Student: Our target is the Minimal CRISPR polymerase domain-containing protein from Streptosporangiaceae, possibly just one domain of it. The binder is a 63-residue minibinder. Here are the two starting sequences.
Target: MAQLSHSAQVIYAYFDGDDVGPQLELRLLDNEIEEARTYSLSVSKALNRVREMLEAAGVSDVIACGGDDLIVSWPRGSISLKTINEIAADFHRLSGRTMSVGIGRSPREAAENLHRAKLMGKNQVVLPVEAAE
Starting binder: QSDFDEEYFRELIEKLASLLENGAVADYIVIPFPDGGDFSDEQFEELDEYIEELFDLAERRRR

Predicted complex (target, then binder):
């Protein structure tokens, strides 16, 4: 039985809004200042919602919070794929932008998987899956 | 779109089951956030169970 070692493992996750900067940039290039302001506020609101949902789900640590991203950790098993999907859905509903997520057993692995999620089309979560050799 | 989502779900499950059974080389899994459909609660639960078992197996083999 590996329940103790299972519950001791920490999962790292990077949640990152897709094309958030470019979408603000488009509004600014068109001199749409009020639209840019409204959009910027909607992204901030969406990110606050993401943080609220993660805290409610049992996140252990909020390591970094940027304008369109969050880096967190939690005990393995405490936050489900369904919850991650709901978080991305709420971010989209509030901001109009999709979200990509990288999961890892270390911050580096989570960052690598986020990069993979972005390169492979965005709007998705990438997780490590290792089988013994 | 729900038929497509169900076919994709079955392919994910088959990949995860193969990794568990055959001890395949390390890989990653991609779960899209659906644009017009969702996996059911039961489908998410099944995915979570397979992923947890893969984590357990990998951890045991690293000790």
């Amino acid at each position: 039985m590996a329940q103790l070692s299972h519950s001791a493992q920490v999962i790292y996750a990077y949640f990152d809004g897709d094309d958030v900067g470019p979408q603000l940039e488009l509004r600014l290039l068109d001199n749409e200042i009020e639209e840019a302001r409204t959009y910027s506020l909607s992204v901030s609101k969406a990110l606050n919602r993401v943080r609220e949902m993660l805290e409610a789900a049992g996140v252990s640590d909020v390591i970094a919070c940027g304008g369109d991203d969050l880096i967190v950790s939690w005990p393995r098993g405490s936050i489900s794929l369904k919850t991650i999907n709901e978080i991305a859905a709420d971010f989209h509903r509030l901001s109009g932008r999709t979200m990509s997520v990288g999961i890892g057993r270390s911050p580096r692995e989570a960052a690598e998987n986020l990069h993979r999620a972005k390169l492979m089309g965005k709007n998705q979560v990438v997780l490590p899956v290792e089988a013994a050799e | 779109q729900s038929d497509f989502d169900e076919e994709y779900f079955r392919e994910l499950i088959e990949k995860l089951a193969s990794l568990l059974e055959n001890g395949a080389v390390a890989d990653y899994i991609v779960i899209p956030f659906p644009d017009g459909g969702d996996f059911s609660d039961e489908q998410f639960e099944e995915l979570d169970e397979y992923i947890e078992e893969l984590f357990d197996l990998a951890e045991r083999r690293r000790r």
Where on the target does the binder sit?

Tutor: On a mostly greasy patch with charged and polar residues around it. The target's strand residues Q124 to P128 run through the middle, and its tail, V129 to E133, continues from them. To one side is a helix with L81, K82, N85 and A88; R76, I11 and R105 lie elsewhere around the patch. The binder brings a strand, Y28 to N-terminal neighbour I31 and on to P32, whose backbone hydrogen-bonds with the target's L127 and V125. Its long second helix covers L81, R76 and P128. All structures and binding outcomes here are computed predictions; nobody has measured them. We compare each mutant with the running best, and a substitution is kept only if it is predicted to do better.

Student: First, E52I. E52 is on the binder's second helix, where it lies against the target's R76 and forms a salt bridge with it. Predict the outcome of E52I on complex formation with the target.

Tutor: Complex formation is predicted to be strongly disfavoured, so the starting design remains the running best. The model finds no dependable placement for I52. Isoleucine has no charge to pair with R76, which probably accounts for part of the loss.

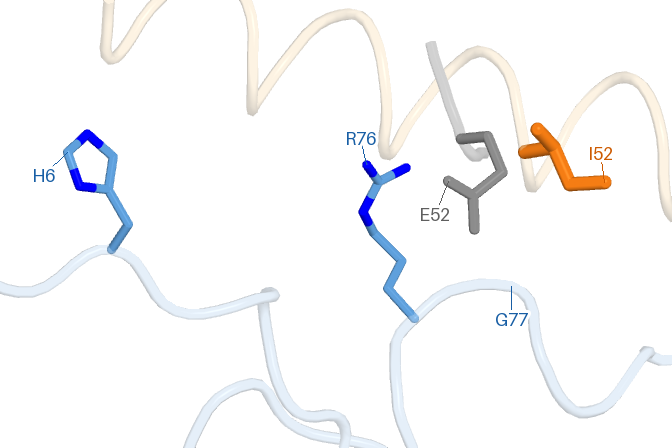
Close-up of E52I, with the old side chain in gray, the new one in orange and the target's H6, R76 and G77 in blue. Dashes in these pictures mark polar contacts in a single prediction; a bond that most other predictions lack is treated as absent in the text.

Student: Next, A26S, in the loop before the binder's strand. A26 only grazes the target's V129, E130 and A131. Would you please tell me where the A26S variant stands relative to the running best in terms of binding the target?

Tutor: Level with the reference, by prediction, so it isn't carried forward. S26 still only grazes V129 and E130. A few contacts disappear elsewhere, including L19's against V129 and D38's hydrogen bond to N85, yet the predicted ranking hardly moves. A side chain that touches so little probably has little influence.

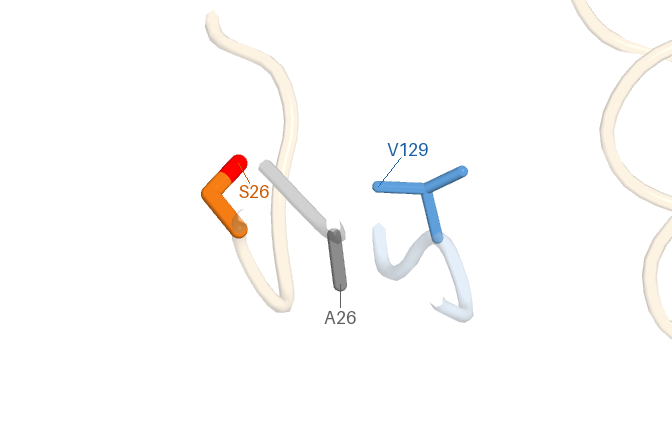
Close-up of A26S, with the target's V129 drawn.

Student: Now P32N, at the end of the binder's strand. P32 has slight contact with the target's N123 and Q124. Assuming the P32N variant were built, would it beat the running best at binding the target?

Tutor: Most likely, yes; the predicted gain is plain, and P32N joins the running best. N32 hydrogen-bonds to the target's Q124. F33 loses one backbone hydrogen bond to N123, but keeps its backbone-to-backbone one. The likely reason is polarity: asparagine's side chain can hydrogen-bond with a polar neighbour, and proline's can't.

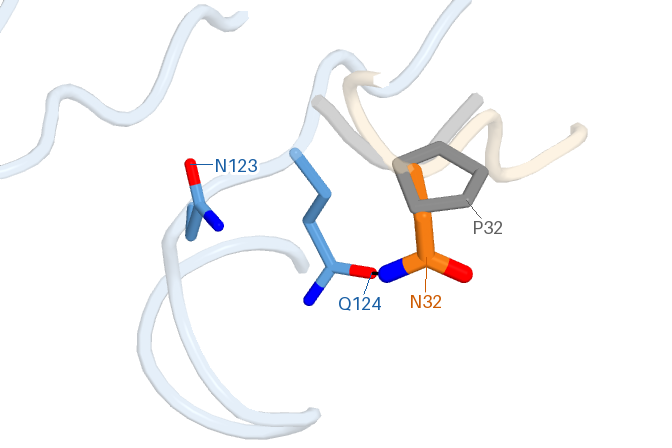
Close-up of P32N, with the target's N123 and Q124 drawn.

Student: I51V is next, on the second helix. I51 rests against the target's L127. Predict the outcome of I51V on complex formation with the target.

Tutor: Complex formation is predicted to be disfavoured, so I51 stays. V51 makes only light contact with L81 and L127. Further away, the binder loses A24's backbone bond with A132, L47's contact with L81 and E59's hydrogen bond to Q9. Valine is one carbon shorter, so it probably fills the greasy contact less well.

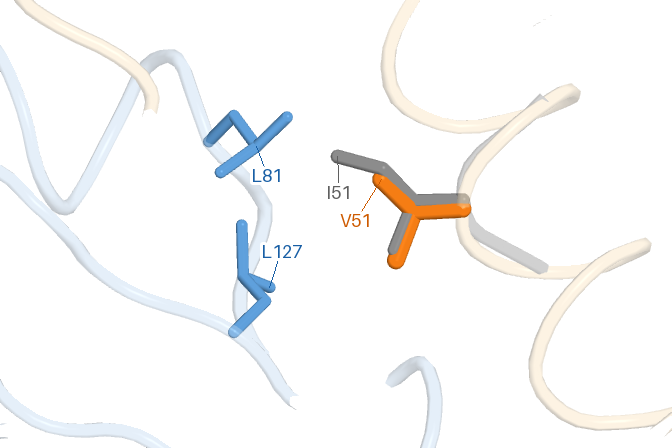
Close-up of I51V, with the target's L81 and L127 drawn.

Student: Then a double mutant, I31R with F55L. I31, on the strand, touches the target's L81, V125 and L127 and shares a backbone hydrogen bond with V125. F55, on the second helix, lies against I11, R76, R105 and P128. Where does the I31R and F55L variant stand relative to the running best in terms of binding the target?

Tutor: Far behind the reference, by prediction, and neither substitution is kept. Neither new residue gets a trustworthy position. Putting a charged arginine among L81, V125 and L127 is a likely problem, but the pair was tried together, so the blame can't be divided.

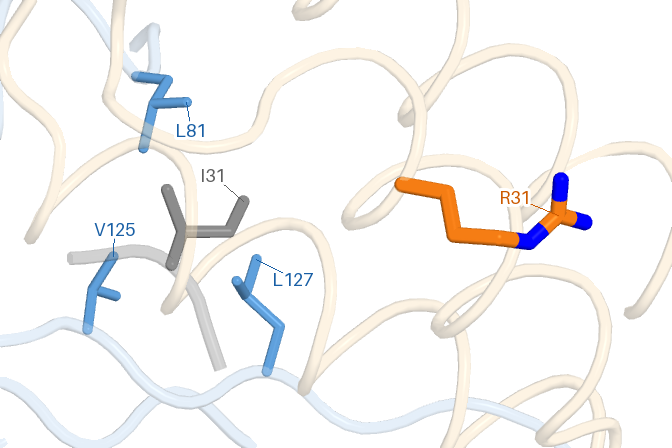
Close-up of I31R, with the target's L81, V125 and L127 drawn.

Student: Back to position 26 with A26M. In the running best, A26 brushes the target's V129 and A131. Assuming A26M were built, would it beat the running best at binding the target?

Tutor: Probably not; they'd be even, according to the prediction, and A26 stays. M26 merely brushes V129 and E130. Even a much longer side chain finds no firm contact here, which fits the A26S result.

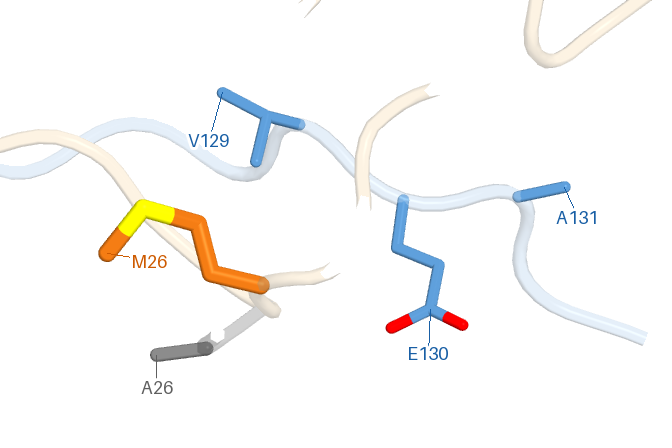
Close-up of A26M, with the target's V129, E130 and A131 drawn.

Student: F44P is next. F44 is on the second helix, against the target's L81, K82 and N85. Predict the outcome of F44P on complex formation with the target.

Tutor: Complex formation is predicted to be strongly disfavoured, and F44 stays. The model can't settle P44 at the interface. Proline tends to break helices and it lacks phenylalanine's aromatic ring, so both the fold and the contact probably suffer.

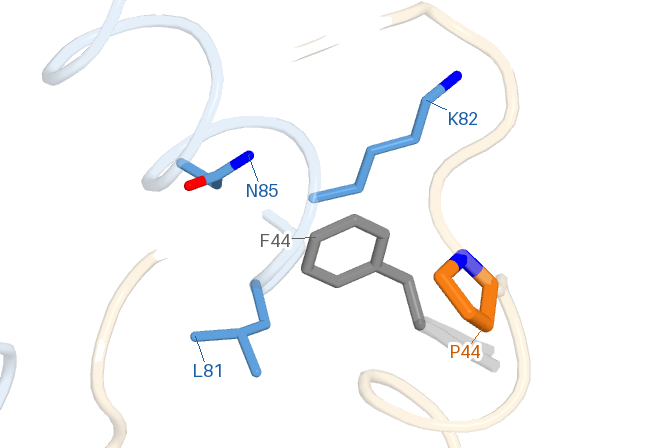
Close-up of F44P, with the target's L81, K82 and N85 drawn.

Student: Another double, A24G with F55R. A24 is in the loop before the strand, touching the target's A131 and sharing a backbone hydrogen bond with A132. F55 still covers I11, R76, R105 and P128. Where does this variant stand relative to the running best in terms of binding the target?

Tutor: Far behind it, by prediction, so both original residues remain. Neither G24 nor R55 is placed with any certainty. An arginine at 55 would bring positive charge close to the target's R76 and R105, a likely source of repulsion. This mutant alone can't say what A24G contributes.

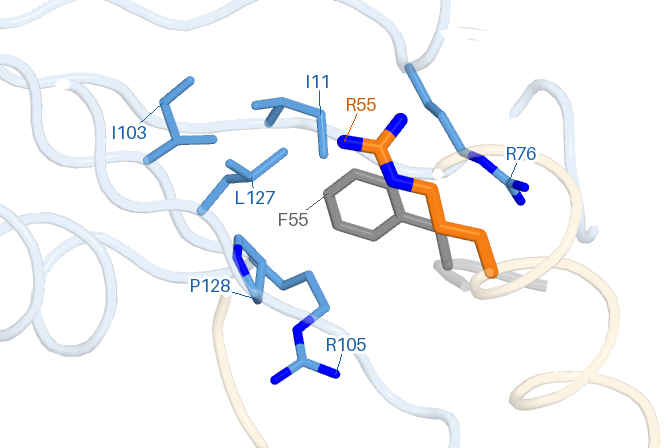
Close-up of F55R, with the target's I11, R76, I103, R105, L127 and P128 drawn.

Student: P34E, in the loop after the strand. P34 makes slight contact with the target's N85. Assuming the P34E variant were built, would it beat the running best at binding the target?

Tutor: Most likely, yes, by a plain predicted margin. The running best now carries P32N and P34E. E34 itself has only slight contact, now with N123. Elsewhere, G37 gains a backbone hydrogen bond to N85, while I31 loses its side-chain contact with V125. E34's own contacts don't explain the gain; the new G37 bond may contribute.

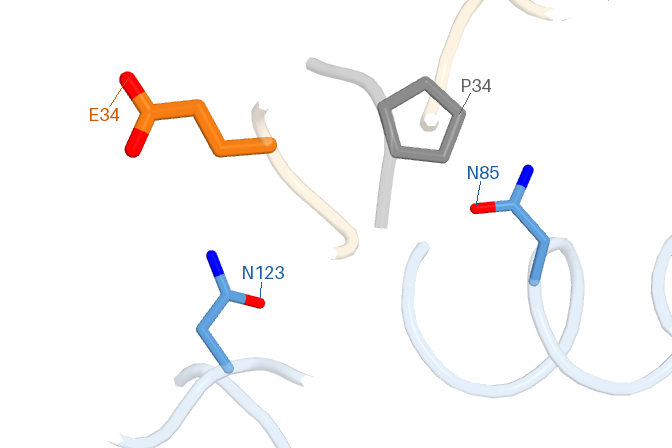
Close-up of P34E, with the target's N85 and N123 drawn.

Student: Position 52 again, this time E52L. E52 still holds its salt bridge with the target's R76. Predict the outcome of E52L on complex formation with the target.

Tutor: Complex formation is predicted to be disfavoured, though less severely than with E52I. E52 stays. L52 has only faint contact with R76 and G77. As with isoleucine, the charge that paired with R76 is gone, and a plain greasy chain seems a poor replacement.

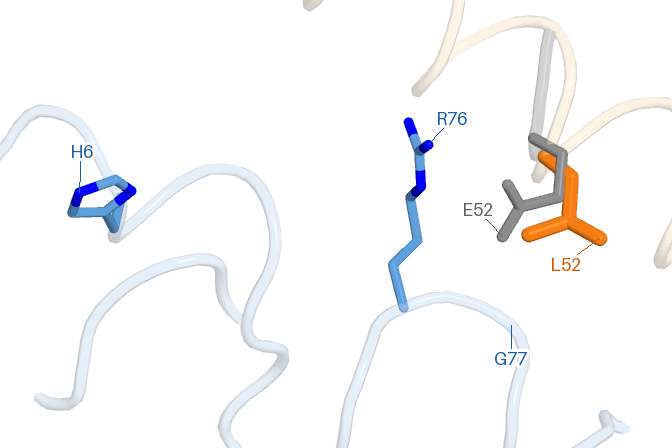
Close-up of E52L, with the target's H6, R76 and G77 drawn.

Student: Now I31W with F33E. I31 touches the target's L81 and bonds with V125 through its backbone. F33, in the loop after the strand, sits among I84, N85, A88, V101, N123, Q124 and V125, and has a backbone bond with N123. Where does this variant stand relative to the running best in terms of binding the target?

Tutor: Far behind the reference, by prediction; I31 and F33 both stay. The model is unsure where either new residue goes. A charged glutamate probably suits F33's partly greasy surroundings badly, and tryptophan may be too bulky at 31, but the two effects can't be separated.

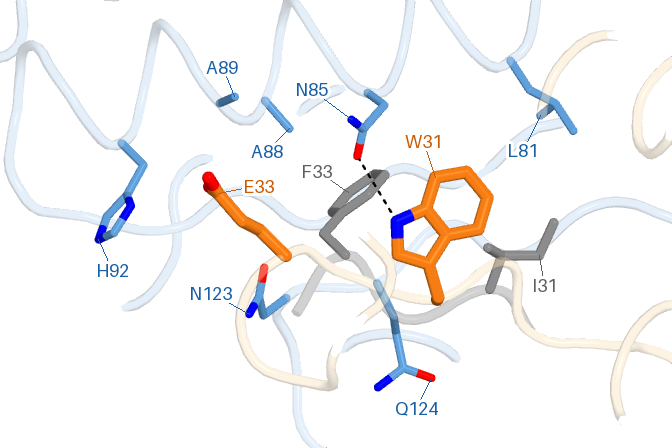
Close-up of F33E and I31W, with the target's L81, N85, A88, A89, H92, N123 and Q124 drawn.

Student: E52Y together with F55W. E52 has its salt bridge with the target's R76, and F55 lies against I11, R76, R105 and P128. Assuming this variant were built, would it beat the running best at binding the target?

Tutor: Most likely, yes; the predicted gain is plain, and both substitutions join the running best. Y52 lies against R76 without the salt bridge. W55 keeps F55's contacts, adds I103 and hydrogen-bonds to P128's backbone. A58 also gains contact with A131, while I51 loses L81. Aromatic rings often sit well against arginine, which may be why tyrosine copes without the charge. Which substitution matters more is unknown.

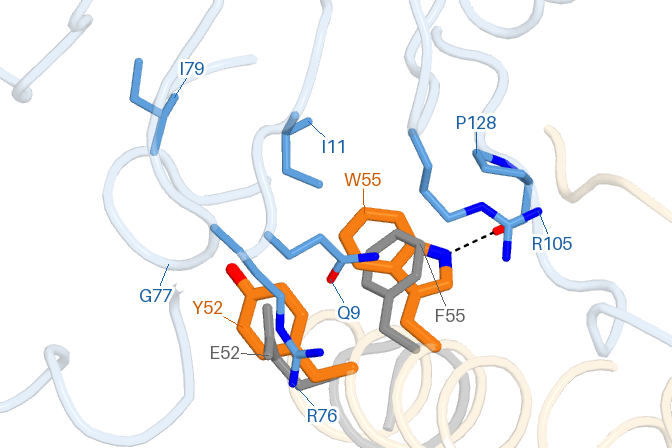
Close-up of F55W and E52Y, with the target's Q9, I11, R76, G77, I79, R105 and P128 drawn.

Student: L47H with D48I, both on the second helix. L47 barely meets the target's L81. D48 lies against S80 and L81 and hydrogen-bonds to L81's backbone. Predict the outcome of L47H and D48I on complex formation with the target.

Tutor: Complex formation is predicted to be strongly disfavoured, so neither is kept. Both new residues lack a reliable position. Isoleucine's side chain can't replace D48's hydrogen bond, a probable part of the loss, though L47H may share the blame.

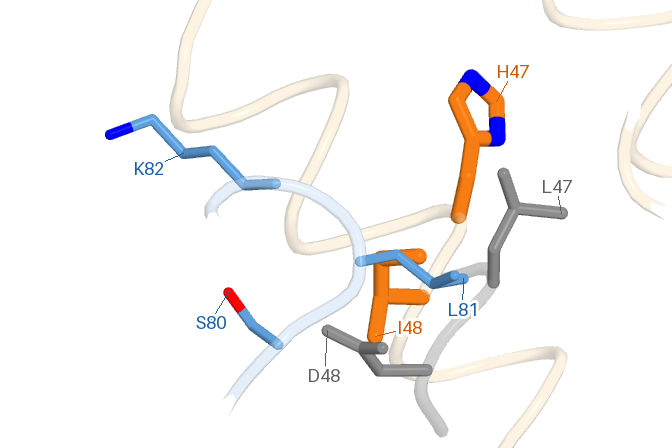
Close-up of D48I and L47H, with the target's S80, L81 and K82 drawn.

Student: I29V, on the strand. I29 touches the target's L127 and V129 and shares a backbone hydrogen bond with L127. Where does the I29V variant stand relative to the running best in terms of binding the target?

Tutor: Level with the reference, by prediction, so I29 stays. V29 keeps the backbone bond and its contact with L127 but loses V129. Elsewhere, R61 gains contact with A132 and A58 loses A131. Valine is similar enough in size and greasiness that the change probably costs little.

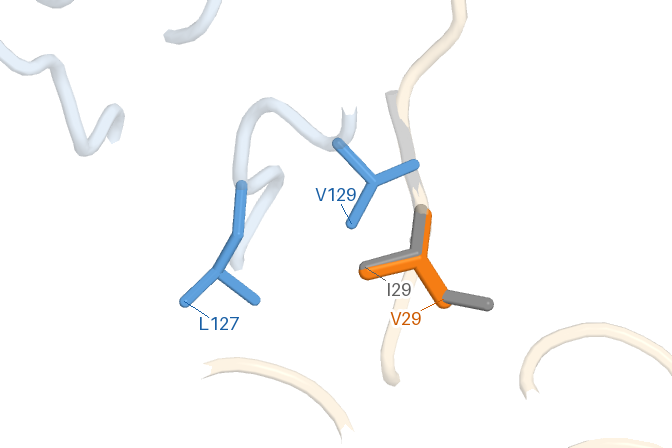
Close-up of I29V, with the target's L127 and V129 drawn.

Student: A58I, towards the end of the second helix. A58 rests against the target's A131. Assuming the A58I variant were built, would it beat the running best at binding the target?

Tutor: Probably not; it would fall far short, by prediction, and A58 stays. I58 leans on E130 instead. That shift alone doesn't explain so large a drop. The bigger side chain may simply not fit.

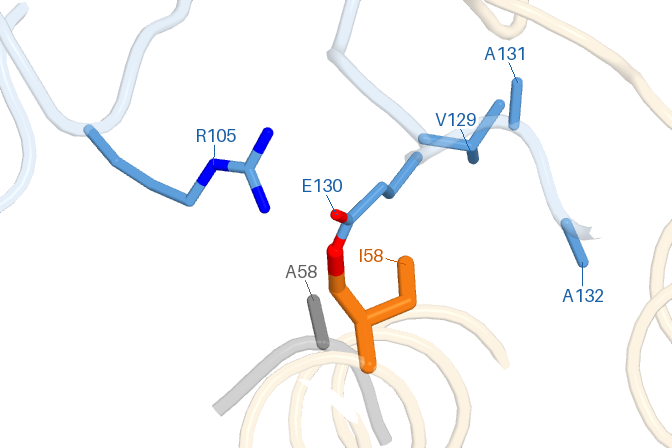
Close-up of A58I, with the target's R105, V129, E130, A131 and A132 drawn.

Student: Now A24G by itself. In the running best, A24 lies against the target's E130. Predict the outcome of A24G on complex formation with the target.

Tutor: Complex formation is predicted to be favoured, by a plain margin, and A24G joins the running best. G24 shares a backbone hydrogen bond with A132 in place of the contact with E130. Glycine's flexibility may help the loop make that bond. It also suggests that F55R did the damage in the earlier double, although the rest of the binder has changed since.

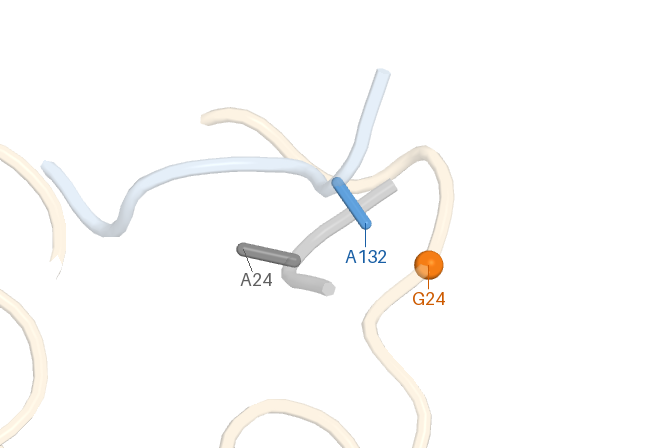
Close-up of A24G, with the target's A132 drawn.

Student: V25K with I29V. V25, in the same loop, barely reaches the target's A131. I29 has its backbone bond with L127 and touches L127 and V129. Where does this variant stand relative to the running best in terms of binding the target?

Tutor: Level with it, by prediction, so neither is adopted. K25 barely reaches A131 too, and V29 keeps all of I29's listed contacts. N32 loses its hydrogen bond to N123's backbone, with no clear predicted penalty. I29V again looks neutral, probably because the two side chains are so alike.

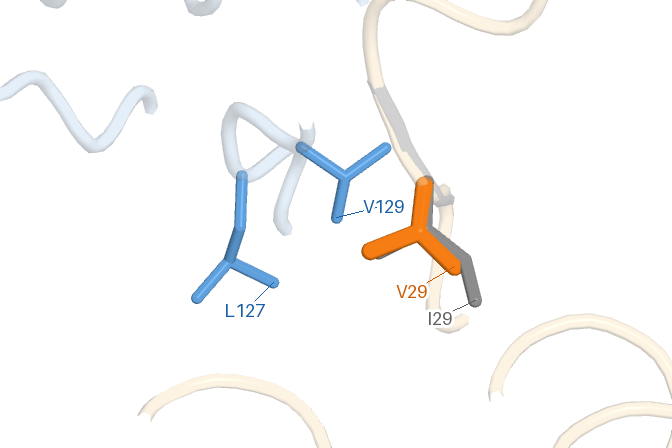
Close-up of I29V, with the target's L127 and V129 drawn.

Student: And V30S, on the strand. V30 sits against the target's M120, Q124 and V126. Assuming the V30S variant were built, would it beat the running best at binding the target?

Tutor: Probably not; they'd be even, according to the prediction, and V30 stays. S30 gives up the greasy contacts but hydrogen-bonds to Q124, while N32 loses its bonds to Q124 and N123. Serine's polarity may offset some of what is lost.

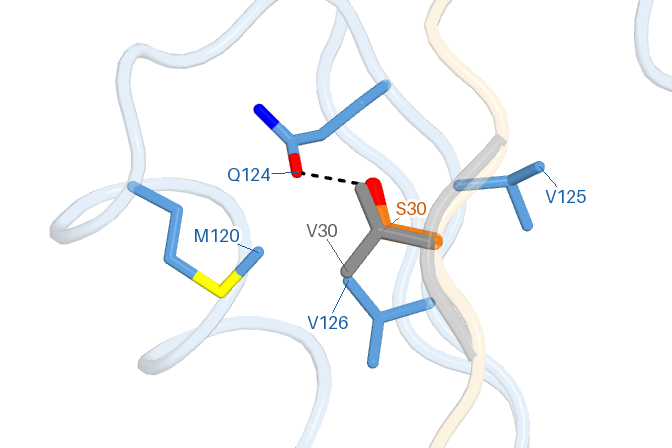
Close-up of V30S, with the target's M120, Q124, V125 and V126 drawn.

Student: So which design comes out on top?

Tutor: The one carrying A24G, P32N, P34E, E52Y and F55W. It is predicted to bind far better than the starting design, with a confidently modelled interface.
Final binder: QSDFDEEYFRELIEKLASLLENGGVADYIVINFEDGGDFSDEQFEELDEYIYELWDLAERRRR

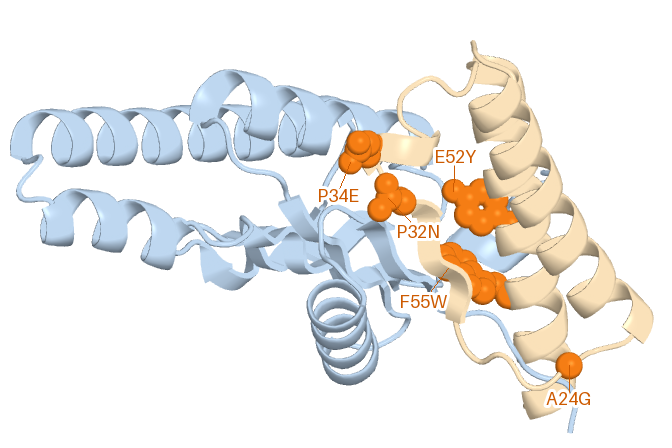
The whole final complex, with the target in pale blue, the binder in pale orange and the side chains that differ from the start as orange spheres.

Student: What does this target want from a binder, then?

Tutor: The predictions favour a strand whose backbone bonds with the target's V125 and L127, carrying greasy side chains. Position 29 accepts isoleucine or valine, and 30 tolerates even serine. Position 31 is best left as isoleucine, since both mutants that replaced it, with arginine or tryptophan, fell far behind, though each had a partner substitution.

After the strand, asparagine at 32 suits the polar Q124 and N123, and an aromatic at 33 fills the pocket around I84, A88 and V101; glutamate there is suspect, though tested only alongside I31W. Glutamate at 34 is favoured, for reasons the contacts leave unclear.

On the second helix, keep phenylalanine at 44 for L81, K82 and N85, and avoid proline there. Keep isoleucine at 51 for L127, and aspartate at 48 for L81's backbone, though D48 was tested only together with L47. Near R76, position 52 wants a negative charge or an aromatic ring rather than a plain greasy chain. Position 55 wants a large aromatic; leucine and arginine both appeared in mutants that fell far behind, but always with a partner. Tyrosine at 52 and tryptophan at 55 were tested only as a pair.

Near the target's tail, glycine at 24 is favoured, and 58 should stay small. Position 26 matters little, so effort is better spent elsewhere.